Minibinder variants against biotin carboxyl carrier protein

The target is the bacterial biotin carboxyl carrier protein of acetyl-CoA carboxylase.

Target sequence: MDLRKIKKLIEMLQESDLNEIEVKEGEESVRINRKKENIVQTSPSMLATNQLNKNDNLNETDNSVKSDNHESIVSPMVGTFYRKPAPDKEPFIEVGQIIKKGETVCIIEAMKMMNQVKSEFDGTVVSINIGDGEPVEFGQELISIEKS

Starting binder sequence: GRRYERRVRRAFRRMLEELDGVTELPDLAAFRRAARRGDYRRQLFYTRRAMRRGDELEGYLLNMMFTLAVLPRAVTPEWFRQNVANLRRIVDQ

Folding the sequences together gives this model.
């Protein structure tokens, strides 16, 4: 079996700029500002128009009481969902647990490889939508978070 | 954010180019054709078929590529490094 092209691909990926963690200079500053403004994060076309006219107070009006601050952590791959790092261990998270961005929330097993899924949000776990050992599809909602 | 997502899309295109002519992976050519057409259903079909076959290399490779193509916003440097390391481990065994 000739794996030369696959090995070359792997080397290319190891040198890829997707491995960069350090996007800190002016781009990080701009991103932080953009993220704050993008907190309104609704449909882009409507957002642009409304932001120009009422950007300050519309974000802060009383629409936040409901579950509009709920977000879902979705599966980044096809695989099998596991709540625990091993059969004898405690689950990564429980309903009601406060979690931080970057915290591991589950594992998706694909082809014997265990892929940790990390929260993109700070918040409280509202629900865990999949049972342990159940198959998951790409983009399937796994865990609902109420953002802090 | 958007800059990183553009890098993800560019990397995906480079992967498709680098894999041109690979015949050792039964579903790769069909996956690549589906990817060029933006046919996500076909991409998923071939990904699942490779995974059901139990082919660690092709199953994992196509699963990774499908994620890059369809959900670039979920790709992080840590996720990317983990998946590349897993591919390397599979190839080196």
């Amino acid at each position: 079996m000739d794996l030369r092209k696959i090995k070359k691909l792997i080397e290319m990926l190891q040198e890829s700029d997707l491995n960069e963690i350090e996007v800190k200079e002016g781009e990080e500053s701009v991103r932080i500002n953009r993220k704050k403004e993008n907190i309104v994060q609704t449909s882009p076309s409507m957002l642009a128009t409304n932001q120009l006219n009422k950007n300050d107070n519309l974000n802060e009006t009383d629409n936040s009481v409901k579950s509009d601050n709920h977000e879902s952590i979705v599966s980044p791959m096809v695989g099998t969902f596991y709540r625990k790092p091993a059969p004898d261990k405690e689950p990564f998270i429980e309903v009601g647990q406060i979690i931080k961005k970057g915290e591991t929330v589950c594992i998706i097993e694909a082809m014997k490889m265990m892929n940790q899924v990390k929260s993109e949000f700070d918040g409280t776990v509202v629900s865990i939508n999949i049972g342990d050992g159940e198959p998951v599809e790409f983009g399937q909602e796994l865990i609902s978070i109420e953002k802090s | 954010g958007r800059r990183y997502e553009r890098r993800v899309r560019r990397a995906f295109r480079r992967m498709l180019e680098e894999l041109d002519g690979v015949t050792e992976l039964p579903d790769l050519a069909a996956f690549r054709r589906a990817a060029r057409r933006g046919d996500y259903r076909r991409q998923l079909f071939y990904t699942r078929r490779a995974m059901r076959r139990g082919d660690e290399l092709e199953g994992y490779l196509l699963n990774m590529m499908f994620t890059l193509a369809v959900l670039p916003r979920a790709v992080t440097p840590e996720w990317f490094r983990q998946n590349v390391a897993n591919l390397r481990r599979i190839v080196d065994q």

All structures and binding outcomes here are computed predictions, not laboratory measurements.

The first variant makes the edit L57I in helix 4 of the starting binder, where the leucine rests against target I6. In the presence of L57I, predicted binding is enhanced. The isoleucine meets target L3 instead, while binder L25 takes up the contact with I6, so the different branching may fit the target's hydrophobic N-terminal region better. This variant becomes the baseline, the best design so far and the one on which further edits are made.

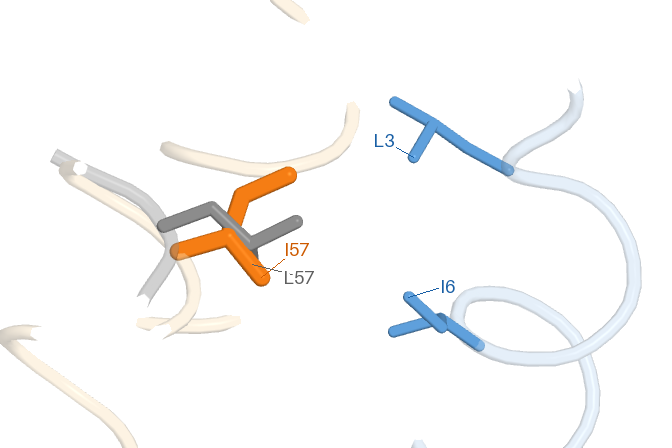
L57I beside target L3 and I6, with the old side chain in gray, the new one in orange and target residues in blue. Here and below, any dashes link polar atoms that lie close in one sampled model; the text goes by what most predictions agree on, which may be fewer bonds.

L71S and D92W change a loop leucine that lies on target V74 and P76 and a helix 5 aspartate that forms a salt bridge with target K7. Introduced together, they lower the predicted affinity. The binder shifts, with S71 against target F138 and W92 lacking a steady partner. Losing either the hydrophobic cover or the charge pair could be responsible.

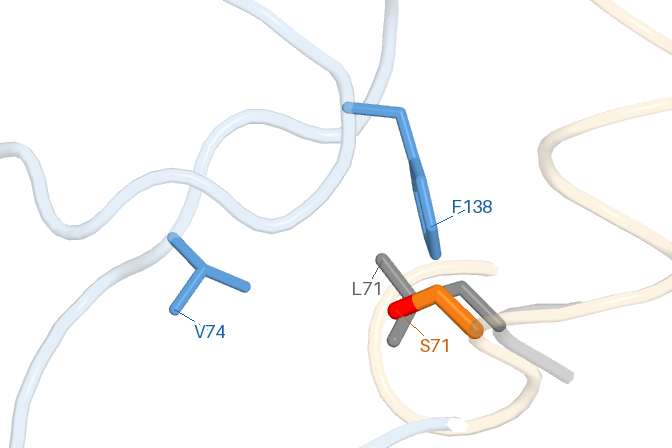
L71S with target V74 and F138.

A69S in helix 4 and A74L in the following loop replace two alanines that have no steady contact with the target. In silico, affinity improves greatly over the baseline. S69 remains unengaged, but L74 reaches target V74 and P76. Covering this nonpolar patch is a plausible source of the gain, although neither edit is tested alone. Both join the baseline.

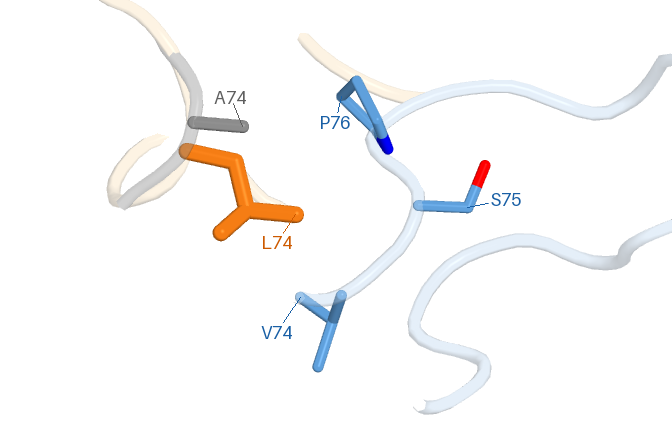
A74L with target V74, S75 and P76.

L61V shortens a helix 4 leucine that grazes target I6 and L9, and P77Q replaces a helix 5 proline that sits against target I21. With this pair, computed binding comes out far weaker than for the baseline. V61 has no steady contact, and Q77 only brushes target D17, E20 and I21. The binder also moves, and helix 1 loses contacts with target M12, D17 and L18, suggesting that one or both original residues help seat it.

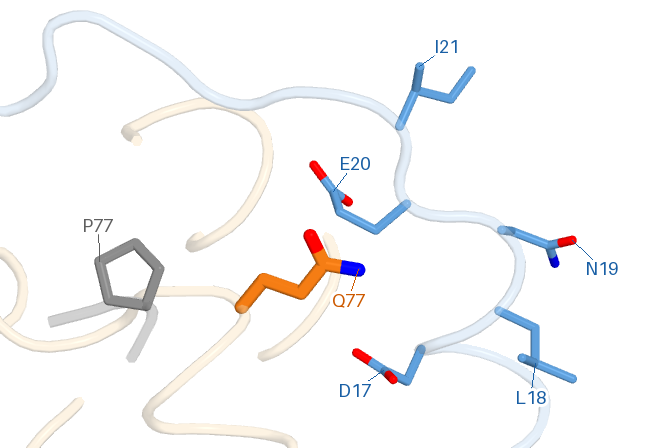
P77Q with the target stretch from D17 to I21.

The next variant combines L25A, Y60Q, L87P and R88S. Binder L25 touches target M1, while Y60 lies among target M77, A110, M111 and M113 and hydrogen bonds to N115. Binder L87 and R88 both meet target I10, with R88 also bonding to target Q14. The variant is predicted to bind far worse. It cannot be placed reliably, so its contacts are unknown. Removing a well-surrounded aromatic ring and putting a proline inside helix 5 are both likely liabilities.

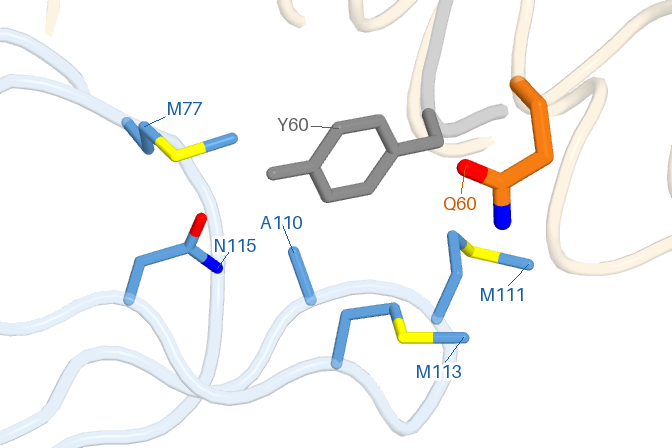
Y60Q overlaid on the baseline pose, with target M77, A110, M111, M113 and N115.

R7D and R48A replace two arginines: R7 in helix 1 pairs with target D17 and E25 and bonds to the nearby backbone, and R48 in helix 3 pairs with target E137. The modelled complex is far less tight than the baseline's. No dependable arrangement emerges. Charge is a reasonable explanation, since two acidic parts of the target lose their partners and one would face an aspartate.

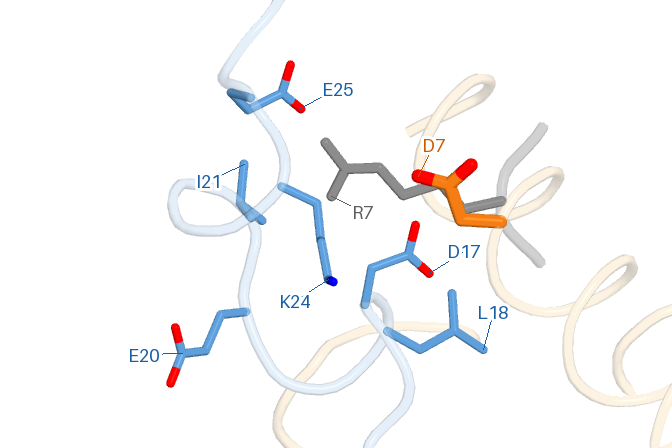
R7D overlaid on the baseline pose, with target D17, E20, I21 and E25.

R81Y changes a helix 5 arginine that leans on target N19 and hydrogen bonds to its backbone. In the presence of R81Y, predicted binding is greatly diminished. The tyrosine still touches N19 but makes no such bond, and helix 1 loses contacts with target M12, D17 and L18. The arginine's bond may hold this target segment where both helices can reach it.

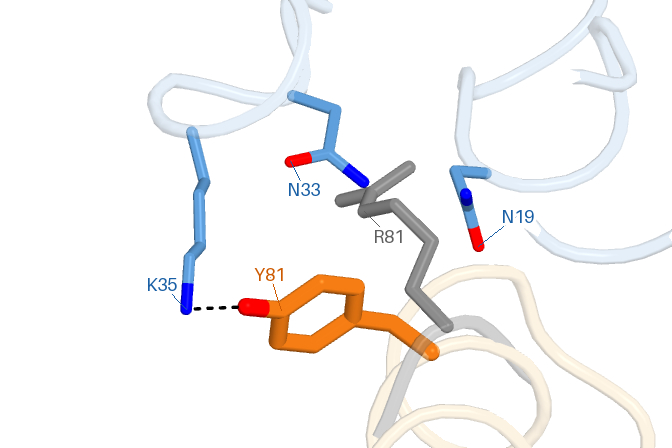
R81Y with target N19, N33 and K35.

V8L, Q82D, N83L and N86K come as a group. Binder V8 touches target L18. In helix 5, Q82 bonds to the backbone of target Q116, N83 skims target M77 and N115, and N86 touches target M113 and bonds to N115. Together the edits severely compromise the computed affinity. The binder has no reliable position, perhaps because the neutral amides that suit this target strand are gone, but the individual effects cannot be separated.

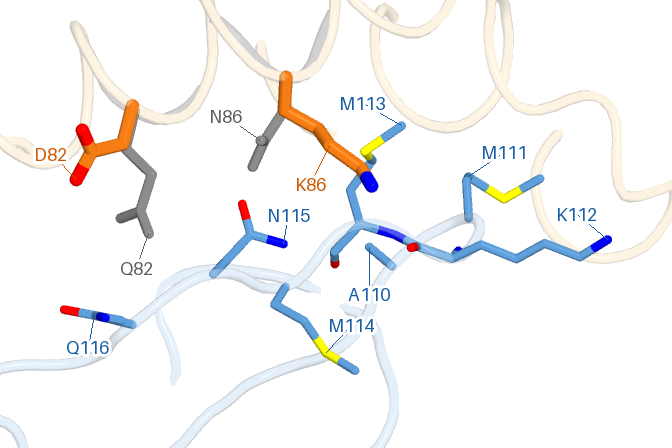
Q82D and N86K overlaid on the baseline pose, with target A110 through Q116.

M51A trims a helix 3 methionine that lies across target V78 and M111. In silico, affinity declines steeply relative to the baseline. The alanine keeps only a faint contact with target M111, so a long nonpolar side chain is probably needed to span the gap.

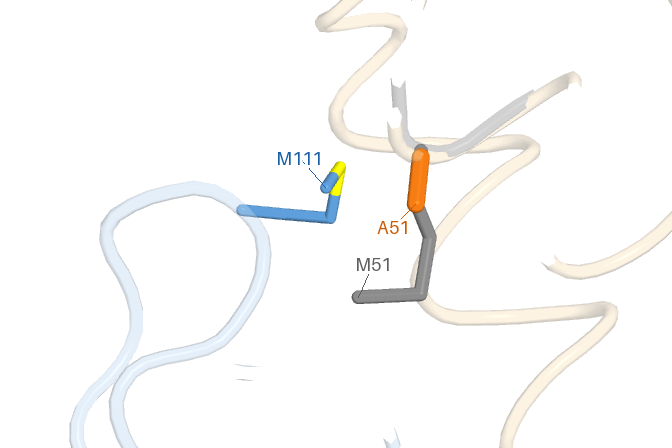
M51A with target M111.

F80Y adds a hydroxyl to a helix 5 ring nestled among target L13, S16, L18 and N19. With F80Y, predicted binding comes out much weaker than for the baseline. The tyrosine keeps those neighbors and gains a hydrogen bond to the backbone of target L13, but binder Y60 loses contact with target M77 and A110. Making room for the hydroxyl may cost more than the bond returns.

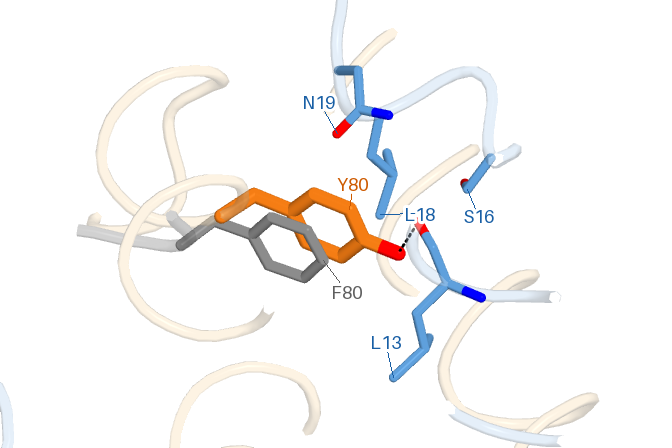
F80Y with target L13, S16, L18 and N19.

Another variant carries E56D, F66L, L71N and V84I. In the baseline, E56 touches target M111 and pairs with K112, binder F66 and L71 both meet target F138, and V84 rests on target L13 and Q14. This variant is expected to bind worse. Each new side chain keeps its predecessor's partners, and contacts elsewhere are both gained and lost, leaving the decline unexplained.

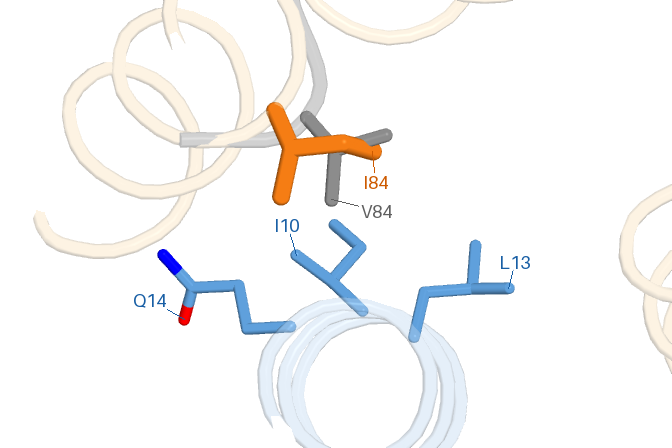
V84I with target I10, L13 and Q14.

G59A adds a methyl group where helix 4 passes just within reach of target M111. The resulting complex is modelled as much less tight than the baseline's. The alanine presses on M111, the binder shifts, and helix 1 loses contacts with target M12, D17 and L18. Glycine probably permits a close approach that even a methyl obstructs.

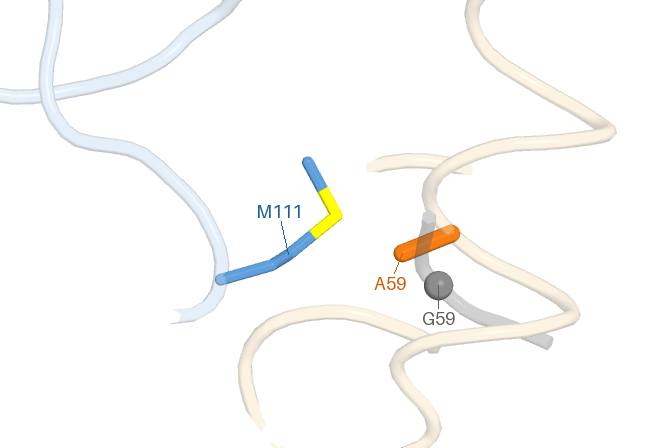
G59A with target M111.

W79F puts a smaller ring in place of a helix 5 tryptophan that lies on target P76. In the presence of W79F, predicted binding is enhanced. The phenylalanine keeps that contact and adds target M77, suggesting that it settles more closely against this loop. W79F is carried into the baseline.

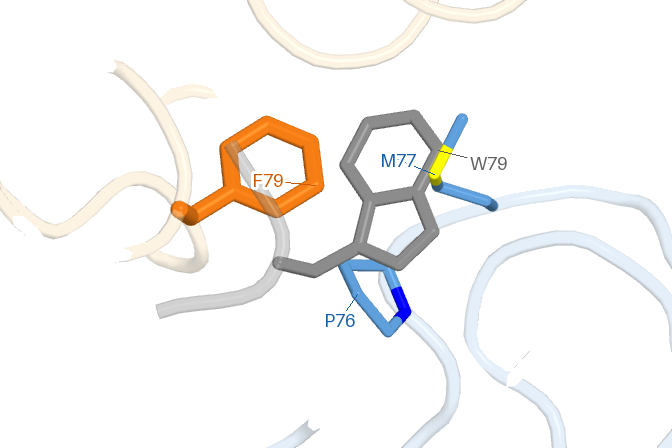
W79F with target P76 and M77.

L25E changes a loop leucine in light contact with target M1 and I6, and N86L an asparagine that touches target M113 and bonds to N115 and the M114 backbone. Introduced into the binder, the pair gives a much lower predicted affinity. E25 bonds to the backbone of target M1, while L86 stays on target M113 but loses both hydrogen bonds. That loss is a likely cause, though a charge beside the target's hydrophobic N-terminal residues may contribute.

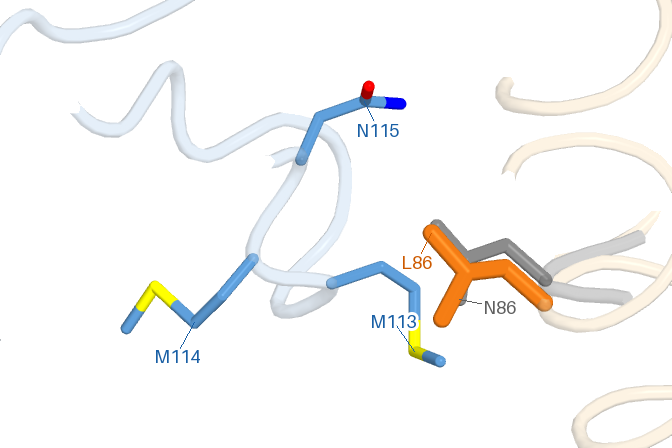
N86L with target M113, M114 and N115.

V70L lengthens a helix 4 valine that has no steady partner on the target. In silico, affinity is about on par with the baseline. The leucine reaches target Q51 and L52, but these contacts apparently add little, and the baseline keeps V70.

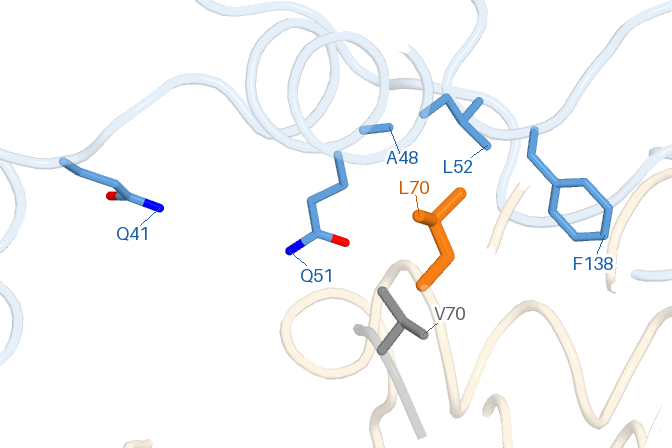
V70L with target Q51, L52 and F138.

F66W enlarges the helix 4 ring that meets target F138. With F66W, computed binding comes out far weaker than for the baseline. The complex has no trustworthy geometry to inspect, but tryptophan may be too bulky for the space.

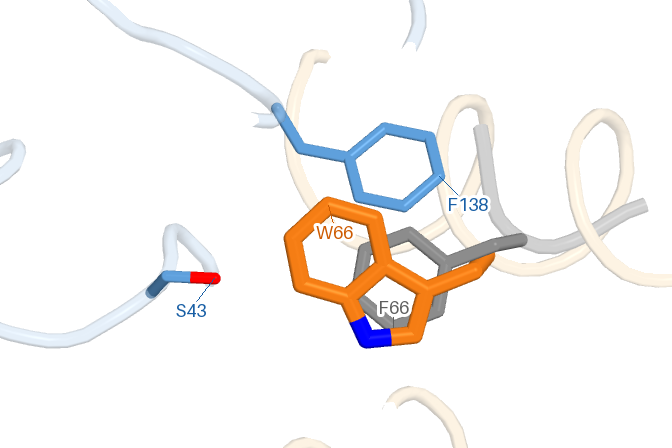
F66W overlaid on the baseline pose, with target S43 and F138.

A30R, Y40H, M64F and F66L are made together. A30 in helix 2 and Y40 in helix 3 have no steady target contacts, M64 grazes target L13, and F66 lies against target F138. The variant is predicted to bind better. R30 and H40 remain unengaged, F64 lightly touches target L13 and M77, and L66 keeps target F138, now joined by binder V70. Binder N83 gains a bond to target N115 as N86 loses its own. Repacking around helix 4 may explain the gain, but no edit is isolated, and F66L also appears in an earlier, lower-ranked variant. All four enter the baseline.

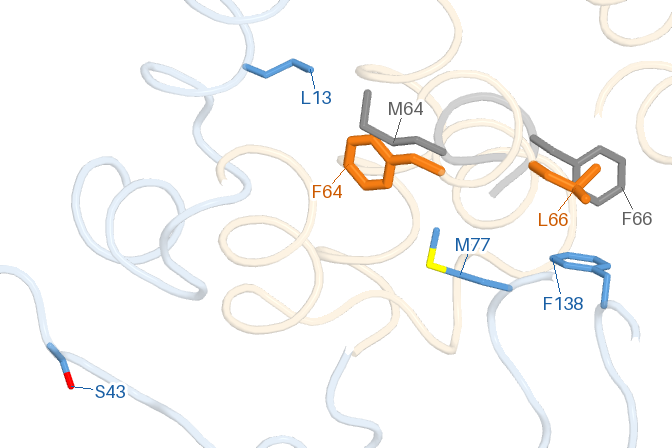
F66L and M64F with target L13, M77 and F138.

F79Y adds a hydroxyl to the binder ring that covers target P76 and M77. The modelled complex is about as tight as the baseline's. The tyrosine keeps both contacts, so the hydroxyl seems tolerated without benefit, and F79 stays.

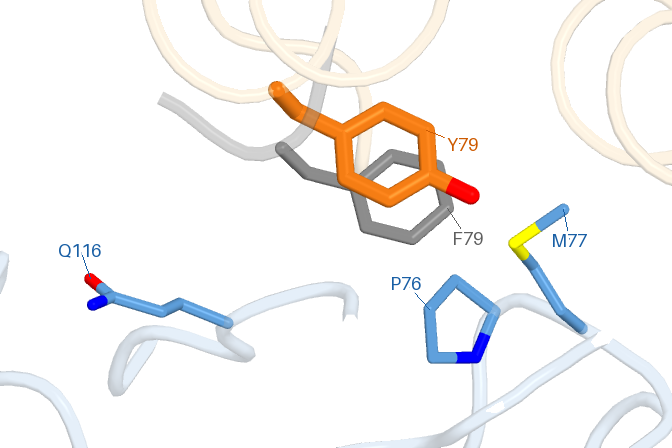
F79Y with target P76, M77 and Q116.

The best design overall carries A30R, Y40H, L57I, M64F, F66L, A69S, A74L and W79F. It is predicted to bind far better than the starting binder, with a confidently modelled interface.

Final binder sequence: GRRYERRVRRAFRRMLEELDGVTELPDLARFRRAARRGDHRRQLFYTRRAMRRGDEIEGYLLNFMLTLSVLPRLVTPEFFRQNVANLRRIVDQ

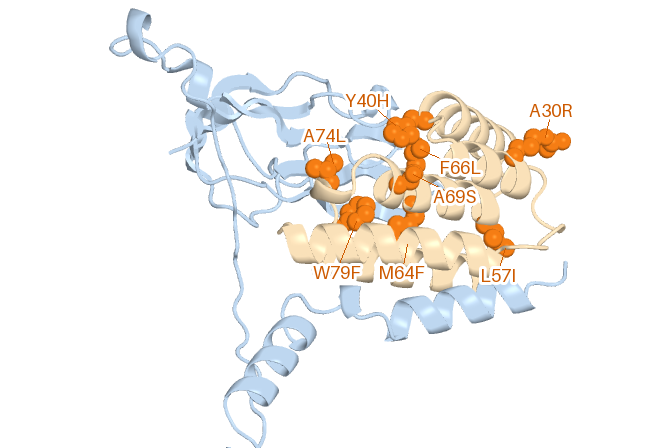
The final complex, with the target in pale blue, the binder in pale orange and side chains that differ from the start as orange spheres.

The predictions favor nonpolar side chains sized to their sites: isoleucine at binder position 57 against target L3, methionine at 51 across target V78 and M111, a single aromatic ring at 79 on target P76 and M77, and phenylalanine at 80 by target L13 and L18. Glycine at 59 appears to leave room for target M111. Grouped edits suggest, less firmly, tyrosine at 60 near target M113, leucine at 74 on target V74 and P76, and leucine or phenylalanine at 66 against target F138.

Among polar contacts, the predictions favor arginine at 81 for the backbone of target N19. They also point, again from grouped edits, to arginines at 7 and 48 facing acidic parts of the target, and to neutral amides at 82, 83 and 86 along target M114 to Q116. They disfavor added bulk at 59, tryptophan at 66, a hydroxyl at 80, trimming 51 to alanine, and giving up the hydrogen bonds to the target's backbone.